Changing a nanobody against a TIGR01244 family phosphatase

The target was a TIGR01244 family phosphatase from Alphaproteobacteria.

Target sequence: MTEYKQLSPNLAVRTQVKPAEIGELAAQGFKGIINARPDDEEPGQPKSAELEAEAKRHGLAYTHIPVVPGQASAEDGQRFAEALRQCDGKVVSFCRSGARAADLWEMAGKPQ

Starting nanobody, numbered sequentially along the chain: EVQLVESGGGLVQAGGSLRLSCVASGIIISLHEIAWYRQPPGNERDWVATILRKHIFYADSVKGRFTVSRDNAKNTLYLQMNSLEPEDTATYYCWDENTRIWGQGTLVTVSS

Computed backbone of the complex, before any changes:
């Protein structure tokens, strides 16, 4: 169904996470979610606030680092690295396709 | 004015190959997140693949058969489609996530 691209032992990236999927992510052992997608990029897109509320209900850490494609900053990369360090376990990051999340990971220095 | 112009569609037998082009003007294609979508007859548009910088992501339905590449000197994105199946019949569009502009589309028909 949803393809994950494993970037490190503790980081996978994928397409848009839906609120209904967050319970399953928790059951699969993910400890955190990093949303790299700005709100309102397309009709029907879940809002970051909704995803954050659902993540909290399931005990997952949630960080929103909205990035316009190709325009991630060094500060965004630093925030990405910090979010990873604060999760003791597996993290999933997403945007529309996963590409911006992968770009952030690279800018962060490819943390493990 | 931003334009994306697709070409290379046509009629091909199942098992065959086609290469689609998306020529961009008004943007530098290597700085944007660009995607291929397809719309089968009578259906909604489905995501096919995305490229941002060096990160390339594919839908499960095309993984291993389709390849995205980019020629920065020609400001052109390509979609190499191999092992085509009748289910790949669709109008193929390129999409610029940054400017939210669609191309006009190019029709691919795969006959059995």

None of these nanobodies was made or assayed, so every structure and every effect on binding is a prediction.

The first variant changed the binder's arginine 100, in CDR3, to tyrosine. The arginine had rested against the target's Glu41 and hydrogen-bonded to the backbone of Asp40 and Glu41. Predicted binding was weaker, and the starting design remained the parent. The variant could not be placed reliably on the target, so we can only suppose that a rigid ring suited this acidic loop poorly.

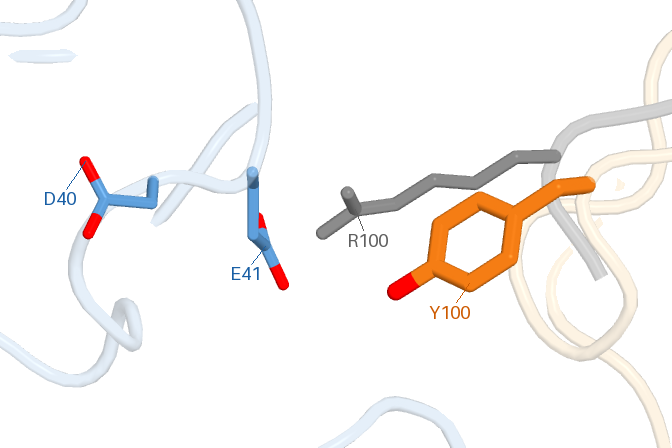
Arginine 100 to tyrosine beside target Asp40 and Glu41, with the old side chain gray, the new one orange and target residues blue. In every panel, a dashed line is a polar contact in that particular model; the description keeps to bonds found in a majority of the models.

Next, phenylalanine 57 in CDR2 was changed to methionine. Its ring had lain against the target's Lys5, Val13, Gly98, Ala99 and Ala102. Predicted binding became much stronger, and this variant became the parent. Met57 gave up Ala102, reached Ser97 and kept the rest, while the binder's Lys54 and His55 settled against target Glu106. A flexible hydrophobic chain probably fitted this patch better than a ring, enough to outweigh a few contacts lost elsewhere.

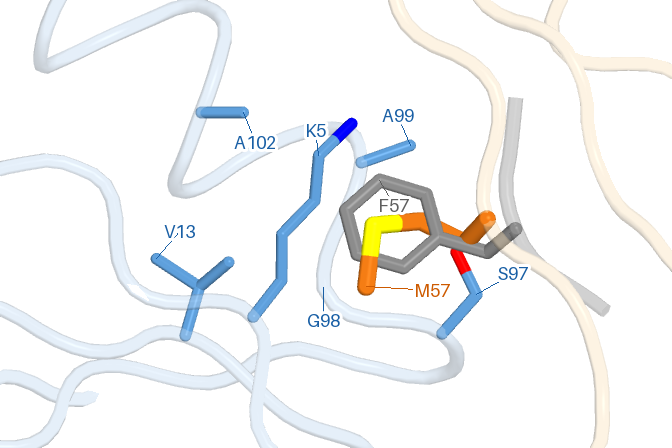
Phenylalanine 57 to methionine among target Lys5, Val13, Ser97, Gly98, Ala99 and Ala102.

In CDR1, serine 30 was changed to arginine. The serine had made no lasting contact with the target. Predicted binding was about the same, so the parent stayed. The arginine found no steady partner either, which probably explains why the added charge mattered so little.

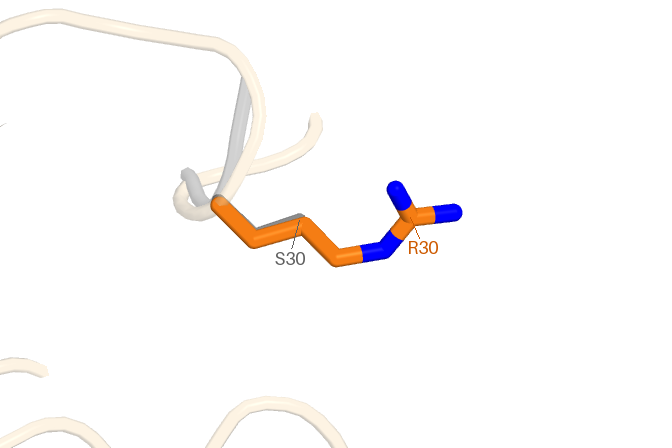
Serine 30 to arginine, with no target residue near enough to draw.

A CDR2 variant combined threonine 50 to alanine with leucine 52 to methionine. Thr50 had sat against the target's Ser97, and Leu52 against its Ala99, Arg100 and Asp103. The pair weakened predicted binding and was dropped. Met52 extended to Pro69, but Ala50 only grazed Ser97. Looser packing at position 50 may have been the cost, although the two changes could not be separated.

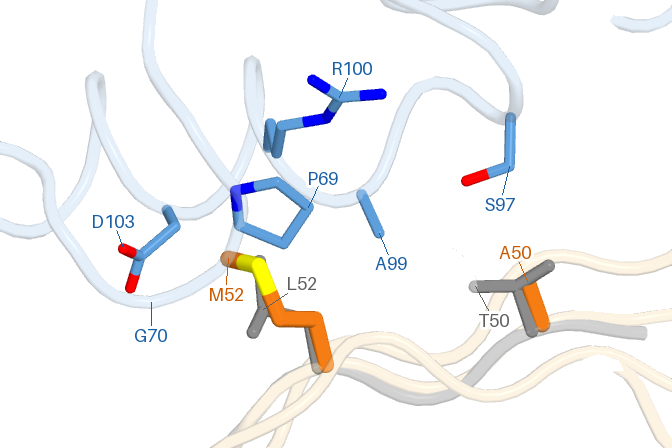
Threonine 50 to alanine and leucine 52 to methionine, near target Pro69, Ser97, Ala99, Arg100 and Asp103.

Another took leucine 52 to phenylalanine, arginine 53 to serine and isoleucine 56 to methionine. Beside Leu52 and its helical patch, Arg53 had formed a salt bridge with the target's Asp103 and a hydrogen bond to the Gly70 backbone. Ile56 had bonded through its own backbone to target Lys5. Predicted binding came out weaker, and the parent was kept. Phe52 added Pro69 and Gly70, and Met56 preserved the backbone bond, but Ser53 offered Asp103 only a hydrogen bond. The missing charge pair was a plausible cause.

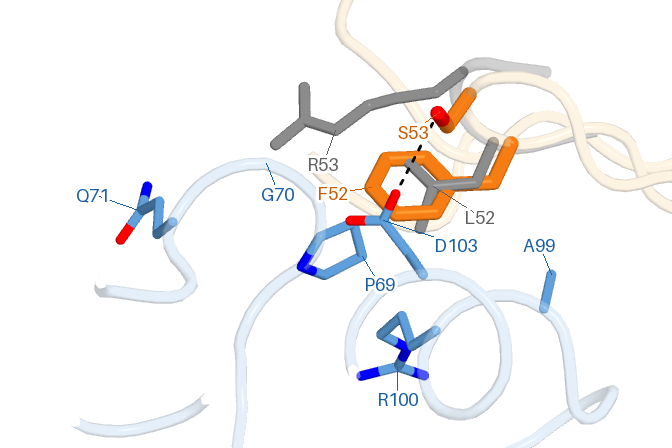
Leucine 52 to phenylalanine and arginine 53 to serine, near target Pro69, Gly70, Ala99, Arg100 and Asp103.

Serine 30 to arginine then returned, with leucine 31 to asparagine in CDR1 and tyrosine 58 to serine in CDR2. Ser30 had no steady partner, Leu31 had brushed the target's Gly70, and Tyr58 had brushed its Glu3. This time predicted binding was stronger, and all three changes passed into the new parent. The new side chains stayed peripheral, though the binder's Glu33 regained a hydrogen bond to target Ser97. The contacts offered little explanation, and no single change could take the credit.

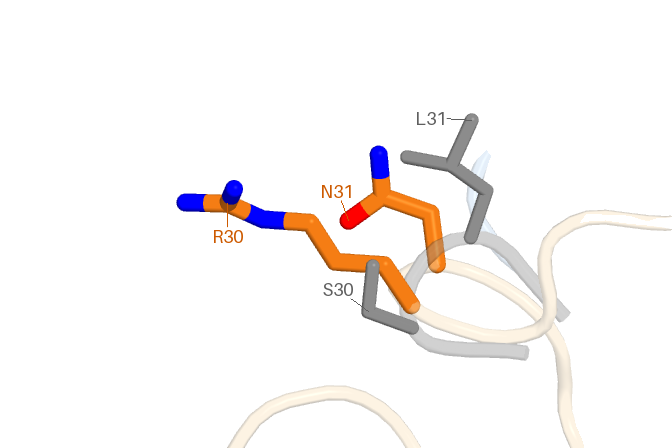
Leucine 31 to asparagine and serine 30 to arginine, with no target residue close enough to show.

Back in CDR2, a variant changed lysine 54 to aspartate, histidine 55 to asparagine and methionine 57 to tryptophan. Lys54 had formed a salt bridge with the target's Glu106. His55 had hydrogen-bonded to that glutamate and leaned on Ala102 and Asp103, while Met57 filled the patch by Val13. Predicted binding was far weaker, with no dependable pose, and the changes were discarded. Aspartate may have repelled Glu106, and tryptophan may have been too bulky for the space methionine occupied.

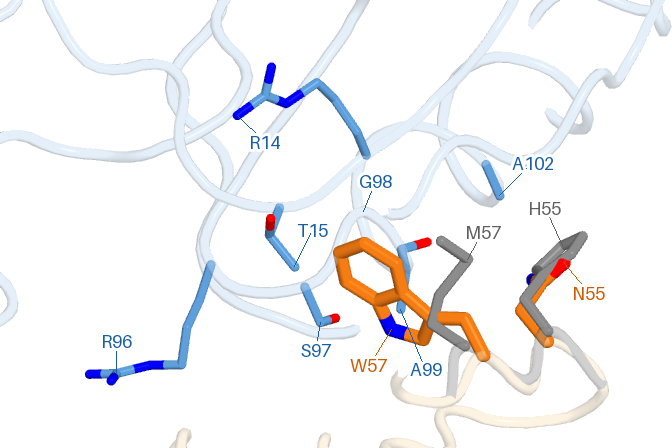
Methionine 57 to tryptophan and histidine 55 to asparagine, laid onto the parent's pose near target Thr15, Ser97, Gly98, Ala99 and Ala102.

The next variant took asparagine 31 back to leucine, histidine 55 to asparagine, and glutamate 97 in CDR3 to aspartate. Asn31 had skimmed the target's Pro69 and Gly70, and His55 had lain along the helix from Ala102 to Glu106. Glu97 had touched target Pro69 and Arg96 and formed salt bridges with its Arg96 and Arg100. Predicted binding proved much weaker, and the parent stood. Leu31 stayed marginal. Asn55 kept its hydrogen bond but lost packing against Asp103 and Glu106, Asp97 lost packing against Arg96, and the binder's Lys54 lost its salt bridge. The shorter side chains probably loosened the fit in both regions.

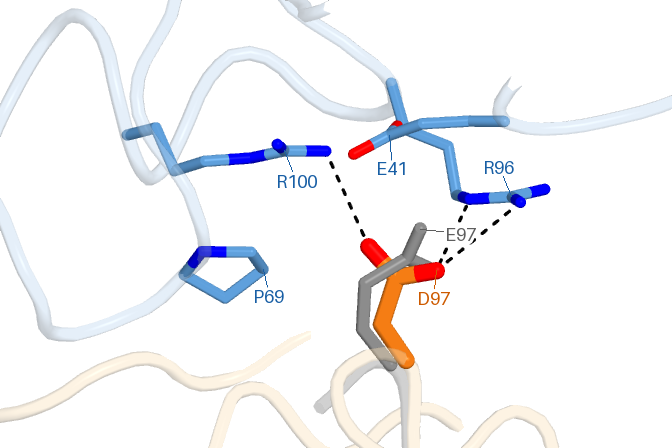
Glutamate 97 to aspartate, with target Glu41, Pro69, Arg96 and Arg100.

Then came asparagine 31 to glutamine, arginine 53 to leucine and arginine 100 to leucine. Asn31 had been marginal, Arg53 had engaged the target's Asp103 and Gly70, and the binder's Arg100 had rested on Glu41. The result was weaker predicted binding and no change of parent. Gln31 remained at the edge, Leu100 had no stable contact, and Leu53 hardly reached Asp103. Once again a decline accompanied the loss of that salt bridge, suggesting that Asp103 favored a positive partner.

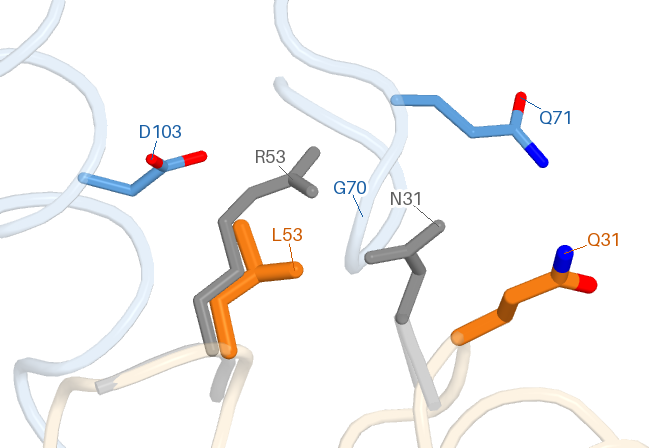
Arginine 53 to leucine and asparagine 31 to glutamine, near target Gly70, Gln71 and Asp103.

Threonine 50 to valine was tried with serine 58 to glycine and arginine 100 to lysine. The old residues had met the target's Ser97, Glu3 and Glu41 respectively, the serine only lightly. Predicted binding was much weaker, so none was kept. Val50 still met Ser97, Gly58 still grazed Glu3, Lys100 made only slight contact with Glu41, and the binder's Glu97 lost its packing against Arg96. These modest shifts did not readily explain so large a drop, although valine lacks threonine's hydroxyl and glycine can loosen a backbone.

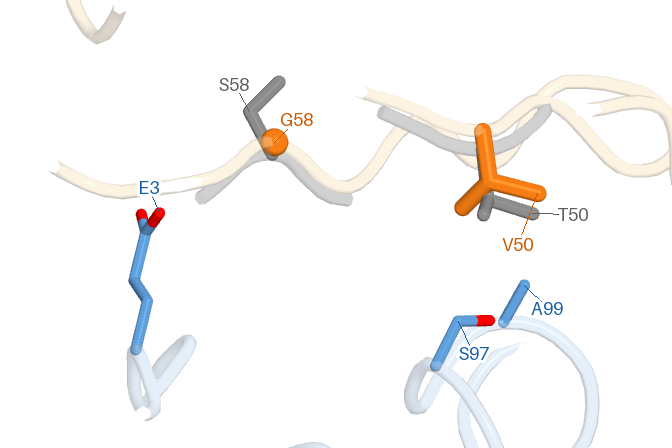
Threonine 50 to valine and serine 58 to glycine, near target Glu3, Ser97 and Ala99.

Another variant paired lysine 54 to glycine with serine 58 to lysine. Lys54 had held the salt bridge to the target's Glu106, and Ser58 had just reached Glu3. Predicted binding was essentially unchanged, and the parent stayed. Neither new residue held on to the target. Unless the changes offset each other, that salt bridge contributed little, as often happens when water competes for charged groups.

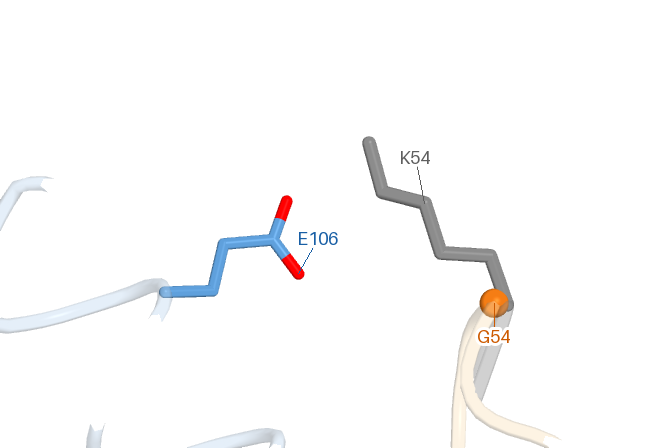
Lysine 54 to glycine, beside target Glu106.

In CDR1, glutamate 33 alone was changed to lysine. It had touched the target's Pro69, hydrogen-bonded to Ser97 and formed a salt bridge with its Arg100. Predicted binding became far weaker, and the change was rejected. No reliable pose emerged, most likely because a positive side chain now faced an arginine that had been paired with an acid.

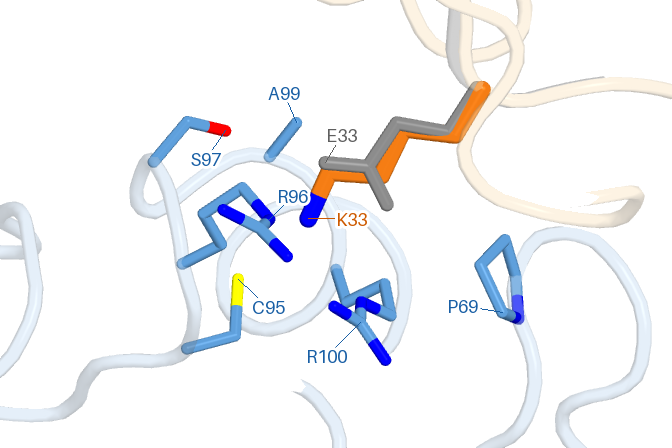
Glutamate 33 to lysine, laid onto the parent's pose near target Pro69, Arg96, Ser97 and Arg100.

Lysine 54, the partner of the target's Glu106, was next changed to arginine. Predicted binding was neither clearly stronger nor weaker, and the lysine was retained. Arg54 kept the salt bridge and added some packing against Glu106. Together with the glycine result, this suggested a tolerant position.

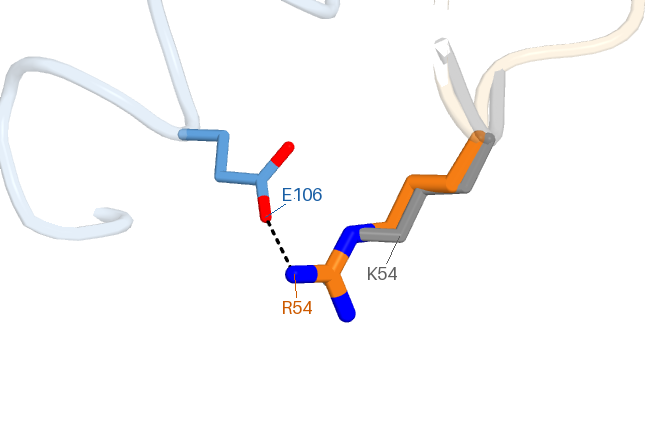
Lysine 54 to arginine, next to target Glu106.

A further variant returned serine 58 to tyrosine and changed arginine 100 to glutamate. Ser58 had grazed the target's Glu3, and the binder's Arg100 had lain against Glu41. Stronger predicted binding made this the new parent. Neither new residue kept a steady contact. Elsewhere, the binder's Trp95 met target Arg96, Lys54 lay against Glu106, and Glu33 moved closer against target Arg100 while leaving Pro69 and Ser97. The gain may have come from this resettling, and it could not be assigned to either change alone.

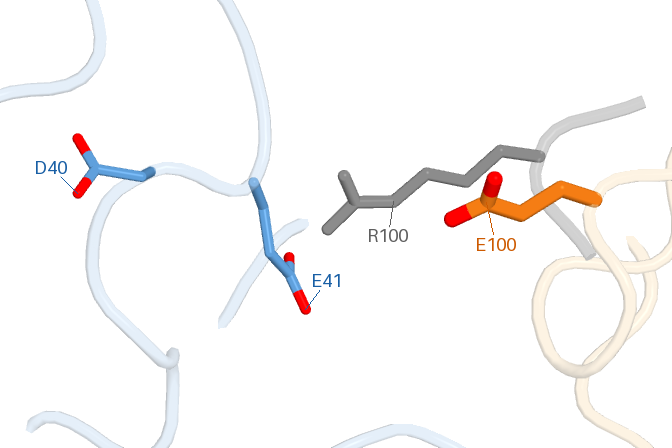
Arginine 100 to glutamate, near target Asp40 and Glu41.

Glutamate 97 to aspartate was then tested by itself. Glu97 had lain against the target's Pro69 and Arg96 and paired with its Arg96 and Arg100, despite the like charge of Glu41 nearby. Predicted binding was weaker, so glutamate stayed. Asp97 kept the salt bridges and was no longer close to Glu41, but it lost the packing against Arg96. Glutamate's extra methylene group apparently supplied a fit that charge alone could not.

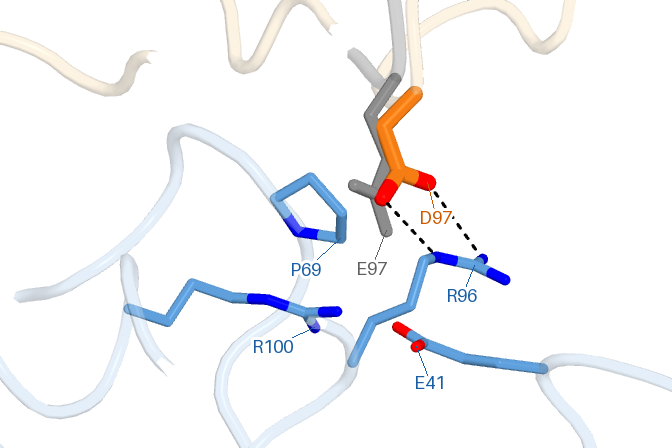
Glutamate 97 to aspartate, among target Glu41, Pro69, Arg96 and Arg100.

In CDR2, leucine 52 to histidine was combined with arginine 53 to lysine. Leu52 had covered the target's Ala99, Arg100 and Asp103, and Arg53 had paired with Asp103. These changes gave weaker predicted binding and were set aside. His52 kept the same neighbors and added a hydrogen bond to Asp103, and Lys53 preserved the salt bridge, but the binder's Glu33 lost its packing against target Arg100. A polar ring may have suited the patch less well than leucine, or lysine may have been a poorer partner than arginine.

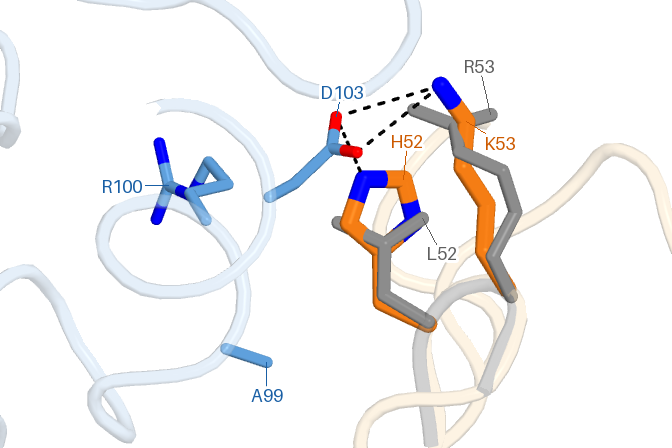
Leucine 52 to histidine and arginine 53 to lysine, beside target Ala99, Arg100 and Asp103.

Another variant changed glutamate 33 to glutamine, arginine 53 to aspartate and glutamate 97 to aspartate. Both glutamates had paired with the target's Arg100, Glu97 also with Arg96, and Arg53 with Asp103. Predicted binding was far weaker, and the parent was kept. The complex could not be modelled with confidence. Neutralizing one acid, shortening another and setting a negative charge against Asp103 probably undid the charge matching across the site.

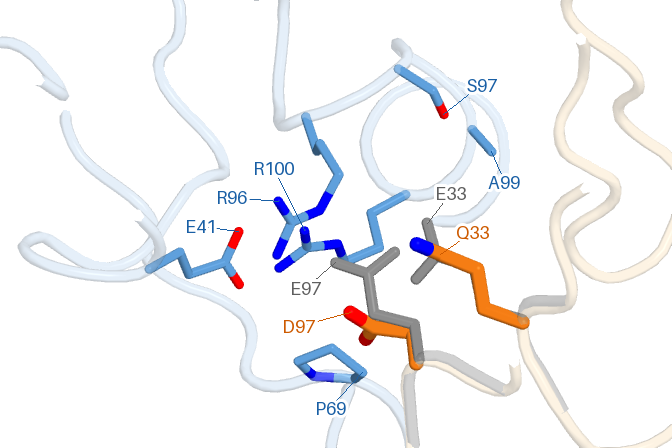
Glutamate 97 to aspartate and glutamate 33 to glutamine, laid onto the parent's pose near target Pro69, Arg96, Ser97 and Arg100.

Threonine 50 to valine was also tried with isoleucine 56 to phenylalanine and, in CDR3, asparagine 98 to proline. Thr50 had touched the target's Ser97, Ile56 had made its backbone bond to Lys5, and Asn98 had rested on Pro69. Much weaker predicted binding left the parent in place. With no trustworthy pose, the cause was uncertain. Proline may have distorted CDR3, and valine at position 50 had now appeared in two large declines, though never alone.

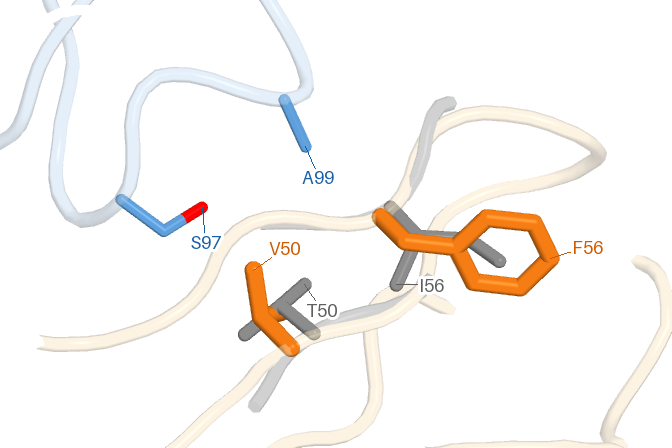
Threonine 50 to valine and isoleucine 56 to phenylalanine, near target Ser97 and Ala99.

The best design overall was therefore the parent carrying Arg30, Asn31, Met57 and Glu100, with the original tyrosine restored at position 58. Its modelled interface was confident, and its predicted binding was much stronger than that of the starting nanobody.

Final sequence: EVQLVESGGGLVQAGGSLRLSCVASGIIIRNHEIAWYRQPPGNERDWVATILRKHIMYADSVKGRFTVSRDNAKNTLYLQMNSLEPEDTATYYCWDENTEIWGQGTLVTVSS

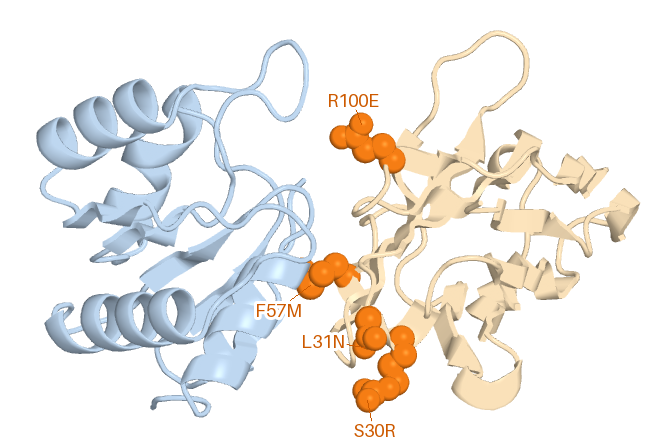
The final complex, with the target pale blue, the binder pale orange and side chains that differ from the start as orange spheres.

So what did this target want? The predictions favored a flexible hydrophobic side chain at binder position 57, against the target's Lys5, Val13 and Ser97 to Ala99. Methionine there gave the only large gain from a single change. They also favored matched charges, with glutamates at binder positions 33 and 97 facing the target's Arg100 and Arg96, and arginine at 53 facing Asp103. Length mattered along with charge at position 97.

Around that core, the predictions favored keeping the binder's Thr50 against Ser97, Leu52 against Ala99 and its neighbors, and His55 against Ala102 to Glu106, although these positions were only changed in combinations. Position 54 seemed tolerant of glycine or arginine, and positions 30, 31, 58 and 100 ended at the margins, where contacts were a poor guide to outcome. The things to avoid, as far as the predictions showed, were reversing a charge in the core, shortening Glu97, putting a bulky ring at position 57, and assuming that extra contacts would mean stronger binding.